The target is a SpoIIAA-like protein from Lutibacter, possibly a single domain of it. Its binding site is a largely nonpolar helical surface bordered by loops and a strand, and the starting design is a 65-residue helical minibinder.

Target sequence: MTPLNSNYQILEKYNLIVECHEGPLDIDSYKNFKVKVIDNPSYKNSLNYIINFKNVDFKMTPNEIEDYVNYLKQIPKIFGYKKLAFLTRTPNQIVPATIYKMKQNELNQTVDIFSTYESALNWLQTDLTSEELINIFKELKK

Starting binder: MKTKLERFVDSFTDEQAEMLFAVLDAQMAGRASPFRRSANPRESLLFALEAYARENPDVDFGYLQ

Backbone model:
Amino acid sequence: MTPLNSNYQILEKYNLIVECHEGPLDIDSYKNFKVKVIDNPSYKNSLNYIINFKNVDFKMTPNEIEDYVNYLKQIPKIFGYKKLAFLTRTPNQIVPATIYKMKQNELNQTVDIFSTYESALNWLQTDLTSEELINIFKELKK
Amino acid sequence: MKTKLERFVDSFTDEQAEMLFAVLDAQMAGRASPFRRSANPRESLLFALEAYARENPDVDFGYLQ
């Protein structure tokens, strides 16, 4: 079993947080990761997200996803409109990602799920290129 | 007795099942075999998840615990 590896980078030029996760991901691990992200001095509540789940083995139930959404509602630091693009490859990733999208309607955000870097970047209307994103993911996987 | 996958699918409304199936279908469009469809969107979702589970026996559906 591959251990969990979770990293991120804030790209202030693009108003974007890029996350890359690999391995078994449960709700407690994801909460701990998010605390680090929002404590980053460069964090702003209006940063958009692109989150790579393509190598993740999700270990969370629908109830745990709903509890996570409720947890986020209690964090004023993240209140700002933003777009979240989830990158997925398999149904095991698509299902939890879509459940989050279904449950998040009271958060100030818009969520969508993509299989390609190009479609996610186009949806975010960002100047970041697929080649740049690939290089960022390579660095985050180290 | 219902399987874990059947119980999971039963937890969705028809509208939610349609959304989840549509995302699955769009993202898996390159499949050799199209996902089986039913007039009942919960059945369509169940067929898709069952097909994927059969094709990928090593995958742990931990989110269904």

Every structure and binding outcome here is computed, and none is measured. Each variant is built on the best design so far, called the reference, and compared with it.

## Variant 1: L20Q/D60L

Binder Leu20, in helix 2, rests on target Val95 and Thr98, while binder loop residue Asp60 forms a salt bridge with target Lys59. Is L20Q/D60L bad news for binding?

Result: Yes, predicted binding is far weaker, and no reliable pose emerges. Burying a polar amide and losing the charge pair could both contribute.

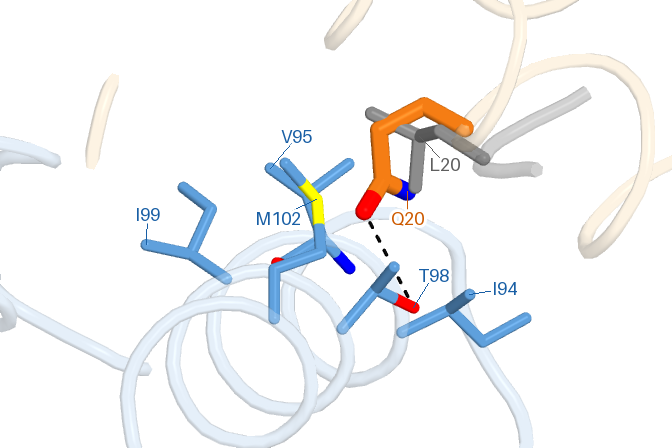
L20Q near target Val95 and Thr98, with the old side chain gray, the new one orange and target residues blue. In every panel, a dashed line is a polar contact in that particular model; the description keeps to bonds found in a majority of the models.

## Variant 2: L24I/Q27W

In binder helix 2, Leu24 touches target Pro91 and Ile94. Binder Gln27 meets target Ile94, Ile113, Phe114 and Ser115, hydrogen bonding to the backbone of Ile113 and Ser115. Does L24I/Q27W strengthen binding?

Result: No, modelled binding weakens sharply, leaving the binder's placement uncertain. Tryptophan is probably a poor substitute for an amide that both donates and accepts hydrogen bonds, though L24I may also hurt.

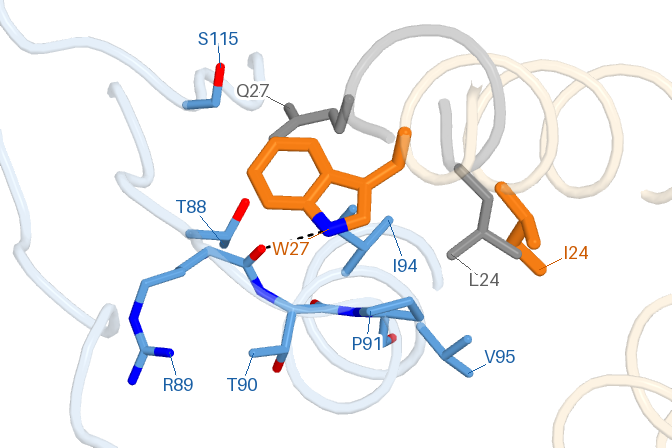
L24I/Q27W beside target Pro91, Ile94 and Ser115.

## Variant 3: Q27A/G62E

Binder Gln27 bonds to the target backbone, whereas binder loop residue Gly62 only grazes the target loop from Phe58 to Thr61. What's the verdict on Q27A/G62E?

Result: Unfavorable, with much weaker predicted binding and no dependable pose. Alanine's side chain cannot make hydrogen bonds, and replacing glycine may restrict the loop.

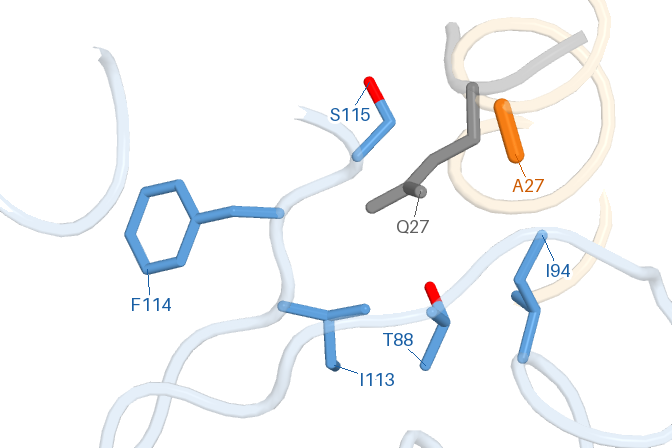
Q27A laid onto the reference pose, near target Ile113, Phe114 and Ser115.

## Variant 4: L20P/Q65E

Binder Leu20 sits against target Val95 and Thr98, and the binder's terminal Gln65 brushes target Thr61. True or false: L20P/Q65E favors binding?

Result: False; it is predicted to disfavor binding heavily, and the complex is unresolved. Proline lacks a backbone amide hydrogen and plausibly distorts helix 2, although Q65E is not tested separately.

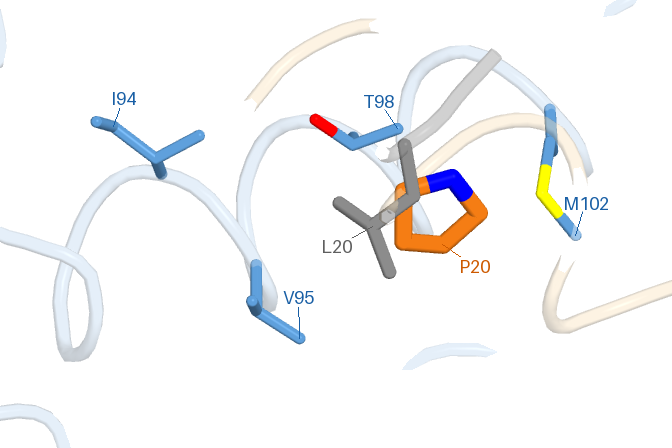
L20P facing target Val95 and Thr98.

## Variant 5: F12V/G62F

Binder Phe12, in a loop, contacts target Ile99 and Met102, while binder Gly62 skims the target loop around Lys59. Is F12V/G62F bad news for the complex?

Result: Yes, computed binding is weaker, with no trustworthy pose. Valine may fall short of the surface the ring reaches, and a ring may crowd the glycine site.

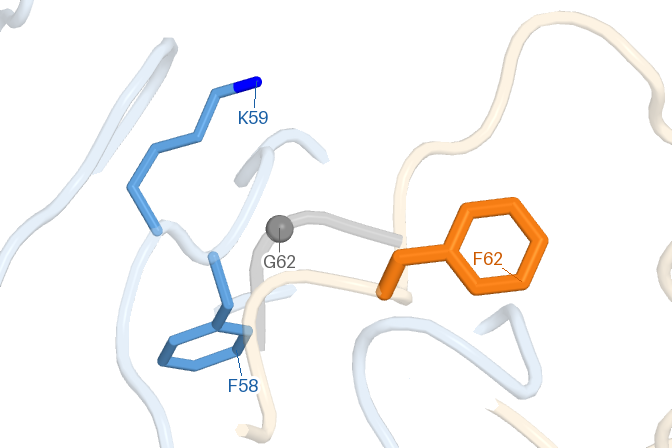
G62F laid onto the reference pose, beside target Phe58 and Lys59.

## Variant 6: M28Y/Y52F

Binder Met28 in helix 2 and Tyr52 in helix 3 both lean on target Pro91. Does M28Y/Y52F bring stronger binding than the reference?

Result: No, predicted binding falls steeply, and the binder finds no clear position. A rigid ring may fit less well than flexible methionine, or the Tyr52 hydroxyl may matter.

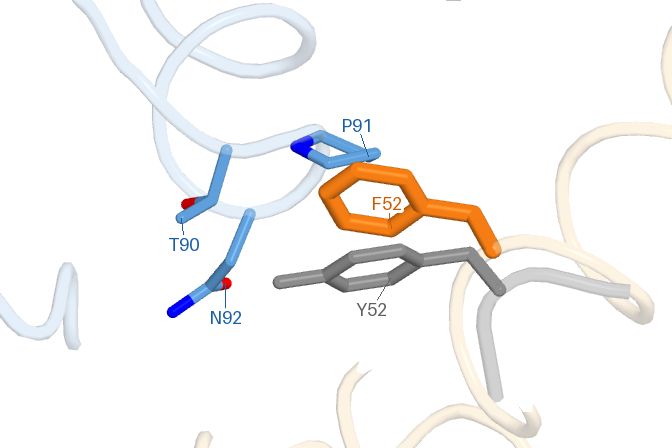
Y52F laid onto the reference pose, near target Thr90, Pro91 and Asn92.

## Variant 7: F8V/M19V

Binder Phe8, in helix 1, covers target Pro62, Val95 and Ile99. Binder Met19, in helix 2, reaches target Thr98 and Met102. What's the verdict on F8V/M19V?

Result: Very unfavorable for predicted binding, with no settled pose. Valine is shorter than either residue and branches next to the backbone, so packing and helix stability could both suffer.

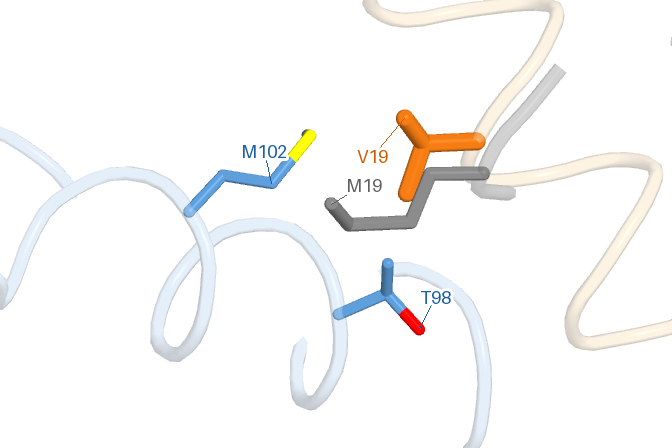
M19V beside target Thr98 and Met102.

## Variant 8: F8M/L24F

Binder Phe8 lies against target Pro62, Val95 and Ile99, and binder Leu24 against target Pro91 and Ile94. True or false: F8M/L24F helps binding?

Result: False; modelled binding declines and the arrangement is uncertain. Both edits stay hydrophobic, which suggests that shape matters too.

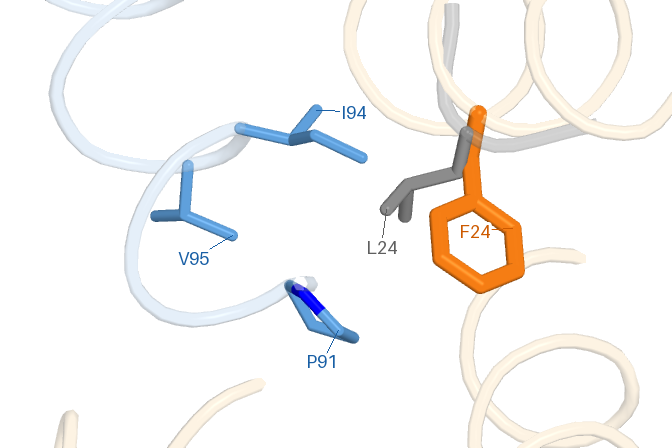
L24F near target Pro91, Ile94 and Val95.

## Variant 9: L20R/Y63F

Binder Leu20 contacts target Val95 and Thr98. Tyr63, in the binder's tail, rests on target Asn92, Val95 and Pro96. Is L20R/Y63F bad news for binding?

Result: Yes, predicted binding is much poorer, without a credible pose. Burying arginine's charge against valine is a plausible cost, but the pair does not separate the two effects.

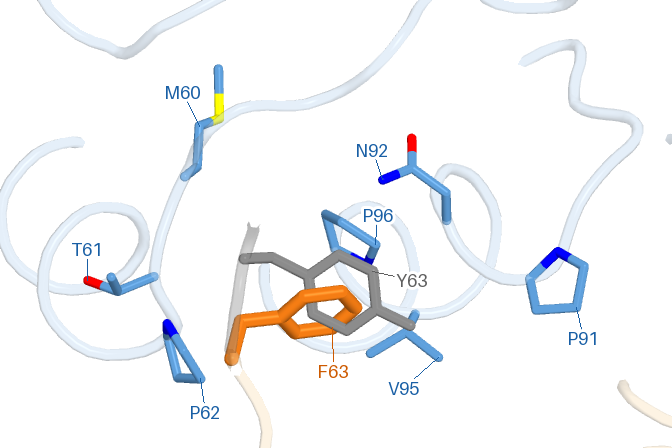
Y63F beside target Asn92, Val95 and Pro96.

## Variant 10: V23Y/Y63I

Binder Val23, in helix 2, nestles against target Ile94 and Ile113, while binder Tyr63 covers target Asn92, Val95 and Pro96. Does V23Y/Y63I tighten binding?

Result: No, computed binding weakens greatly, and no placement is convincing. Tyrosine may overfill the valine site, while isoleucine gives up the tail's flat aromatic surface.

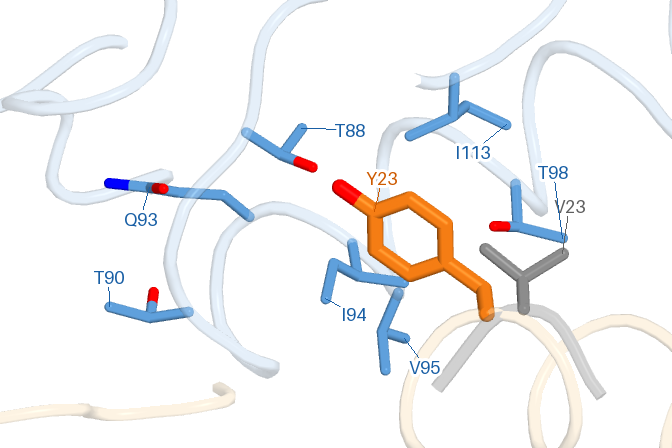
V23Y laid onto the reference pose, near target Ile94, Thr98 and Ile113.

## Variant 11: L24F/Y52M

Binder Leu24 touches target Pro91 and Ile94, and binder Tyr52 shares that proline. What's the verdict on L24F/Y52M?

Result: Unfavorable, with weaker predicted binding. Binder Phe24 adds target Val95, and binder Met52 and Phe61 both touch target Pro91. However, binder Phe8 loses target Pro62 and Ile99, and binder Gln27 stops packing against target Ile113. Local gains seem to come at the expense of fit elsewhere.

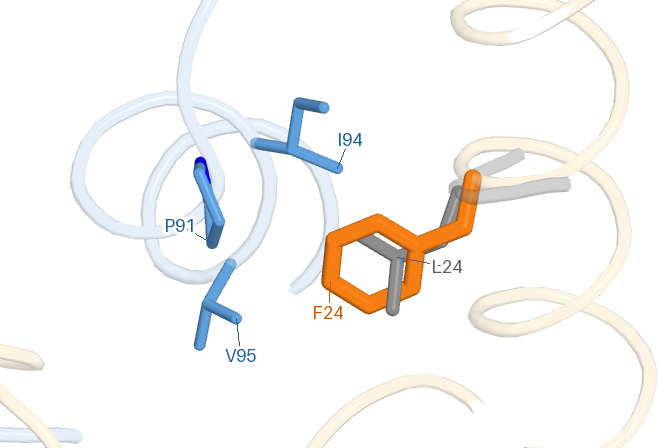
L24F with target Pro91, Ile94 and Val95.

## Variant 12: F8Y/Q27W

Binder Phe8 meets target Pro62, Val95 and Ile99, and binder Gln27 bonds to the backbone of target Ile113 and Ser115. True or false: F8Y/Q27W favors binding?

Result: False; expected binding is far weaker, with no reliable pose. A second loss with Q27W casts suspicion on tryptophan, although F8Y also brings a hydroxyl to a nonpolar patch.

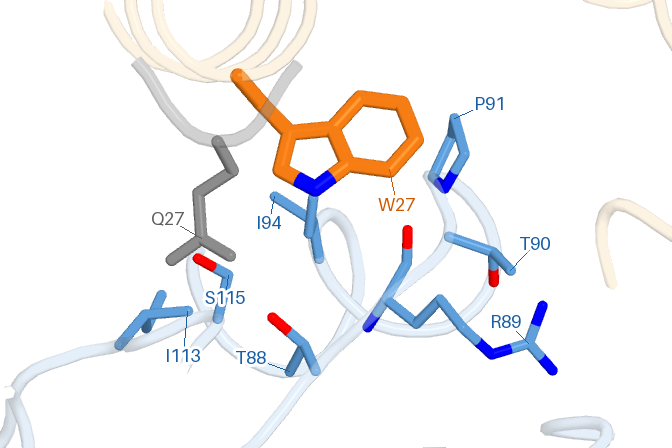
Q27W near target Ile94, Ile113 and Ser115.

## Variant 13: L20I/Q65S

Binder Leu20 presses on target Val95 and Thr98, while binder Gln65 hardly reaches target Thr61. Is L20I/Q65S bad news for binding?

Result: No, it's good news: predicted binding improves, and this variant becomes the reference. Binder Ile20 keeps leucine's partners, and Ser65 makes no lasting target contact. Binder Phe12 shifts to target Pro62 and Val95, and binder Gln16 gains a hydrogen bond to target Glu66. Binder Phe8 and Phe12 both leave target Ile99, and binder Gln27 loses its bond to the backbone of target Ile113. Isoleucine may reseat the helix while keeping the contact nonpolar, but neither edit can be credited alone.

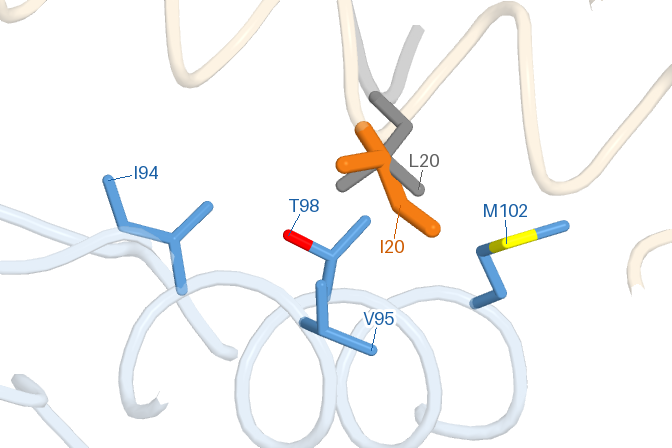
L20I facing target Val95 and Thr98.

## Variant 14: M19H/I20L

In the new reference, binder Met19 touches target Met102, and binder Ile20 touches target Val95 and Thr98. Does M19H/I20L bring stronger binding?

Result: No, predicted binding is far weaker. Binder His19 only grazes target Thr98 and Lys101, while binder Leu20 keeps isoleucine's partners. Several contacts revert toward the starting pattern, and the bond from binder Gln16 to target Glu66 disappears. Histidine may be poorly seated in this setting, or restoring leucine may itself be costly.

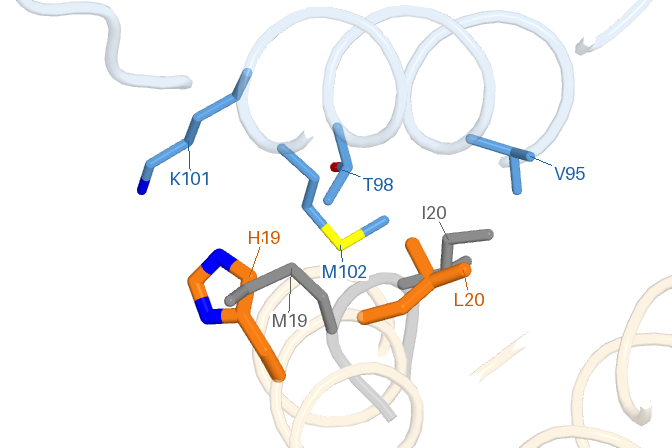
M19H/I20L beside target Val95, Thr98, Lys101 and Met102.

## Variant 15: Y52V/Y63T

Binder Tyr52 rests on target Pro91. Binder Tyr63 now contacts target Phe58, Asn92 and Val95, hydrogen bonding to the Asn92 backbone. What's the verdict on Y52V/Y63T?

Result: Strongly unfavorable for modelled binding, with no clear pose. Two small, branched side chains probably cannot fill the space left by two rings.

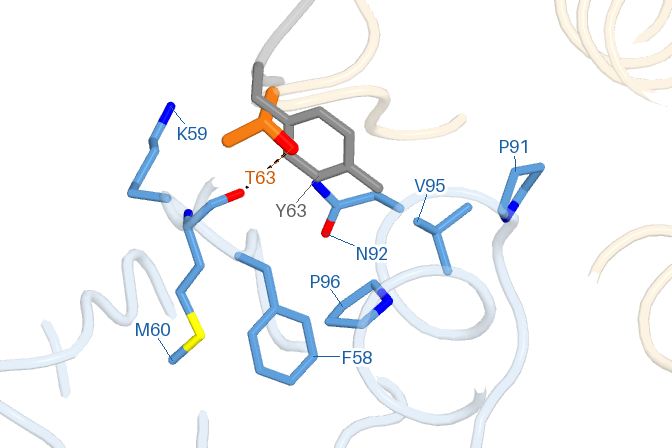
Y63T near target Phe58, Asn92 and Val95.

## Variant 16: Q27E/Y52F

Binder Gln27 now hydrogen bonds to target Thr88 and touches target Ile94 and Ser115, while binder Tyr52 meets target Pro91. True or false: Q27E/Y52F aids binding?

Result: False; predicted binding drops sharply, and placement is uncertain. Glutamate resembles glutamine in shape but is charged and lacks its hydrogen bond donor, which may explain the loss. Y52F, present in another poor variant, could also contribute.

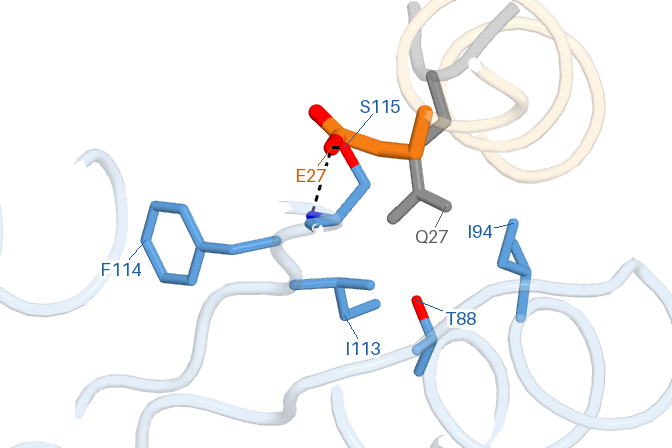
Q27E beside target Thr88, Ile94 and Ser115.

## Variant 17: L49M/Y52V

Leu49 and Tyr52, in binder helix 3, both contact target Pro91. Is L49M/Y52V bad news for binding?

Result: Yes, computed binding is much weaker. Binder Val52 still reaches the proline, but binder Met49 merely brushes target Val95. Hydrogen bonds from binder Gln16 and Tyr63 to target Glu66 and Asn92, respectively, vanish. Looser packing around the proline may unsettle the wider interface.

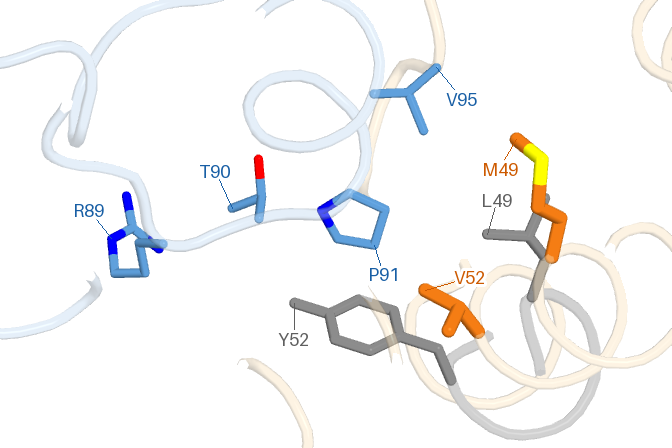
L49M/Y52V near target Pro91 and Val95.

## Variant 18: M19H/Y63F

Binder Met19 touches target Met102. Binder Tyr63 meets target Phe58, Asn92 and Val95, with a hydrogen bond to the Asn92 backbone. Does M19H/Y63F strengthen binding?

Result: Yes, predicted binding is far stronger, and both edits are kept. Binder His19 lies against target Thr98, Lys101 and Met102, and binder Phe63 against target Asn92, Val95 and Pro96, without the hydrogen bond. Binder Phe12 trades target Pro62 and Val95 for Ile99, and binder Ile20 and Leu24 gain target Met102 and Val95, respectively. Binder Gln16 loses its bond to target Glu66.

Better packing seems to outweigh the lost hydrogen bonds. Each edit also appears in a poor variant, M19H with I20L and Y63F with L20R, so their value may depend on Ile20 or on each other.

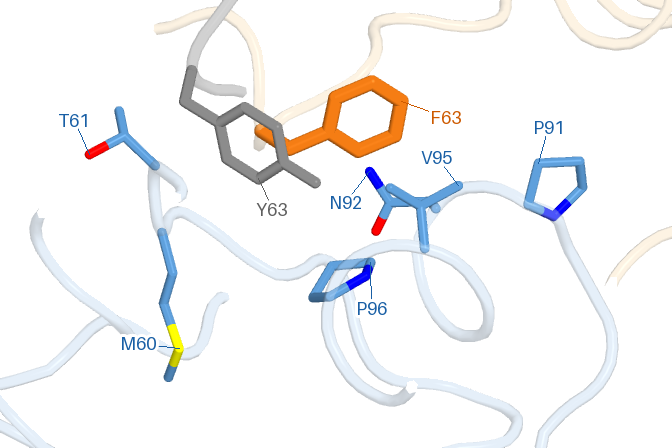
Y63F near target Asn92, Val95 and Pro96, with the old binder laid onto the new pose.

## What the target wants

The best design is variant 18, carrying M19H/L20I/Y63F/Q65S. Its interface is confidently modelled, and its predicted binding far exceeds that of the start.

Final binder: MKTKLERFVDSFTDEQAEHIFAVLDAQMAGRASPFRRSANPRESLLFALEAYARENPDVDFGFLS

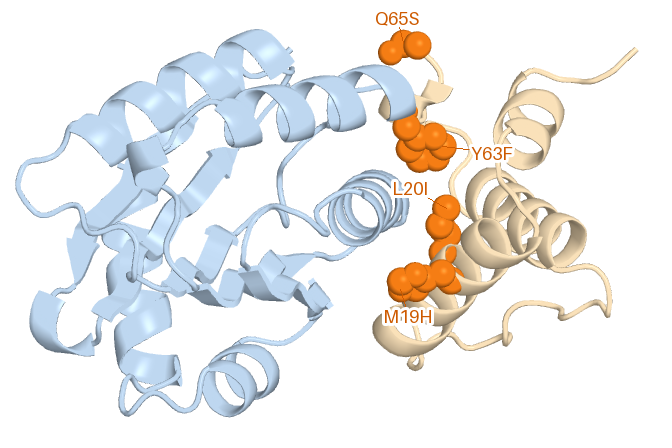
The final complex, with the target pale blue, the binder pale orange and side chains that differ from the start as orange spheres.

The predictions favor a nonpolar face on binder helix 2, with Ile20, Val23, Leu24 and Met28 covering target Pro91, Ile94, Val95, Thr98 and Met102. At one end, they favor the neutral amide of binder Gln27, bonding to target Ile113 and Ser115. At the other, binder His19 suits target Thr98, Lys101 and Met102 when the binder also has Ile20 and Phe63. Aromatic rings at binder positions 8, 12, 52 and 63 complete the cover around target Pro62, Pro91, Val95, Pro96 and Ile99.

Because the edits come in pairs, the cautions are tentative. The predictions disfavor variants with glutamine, arginine or proline at binder position 20, large rings at 23 or 24, replacements for Gln27, or small branched residues in place of the aromatics. Overall, they favor closely fitted packing, even at the cost of a peripheral hydrogen bond.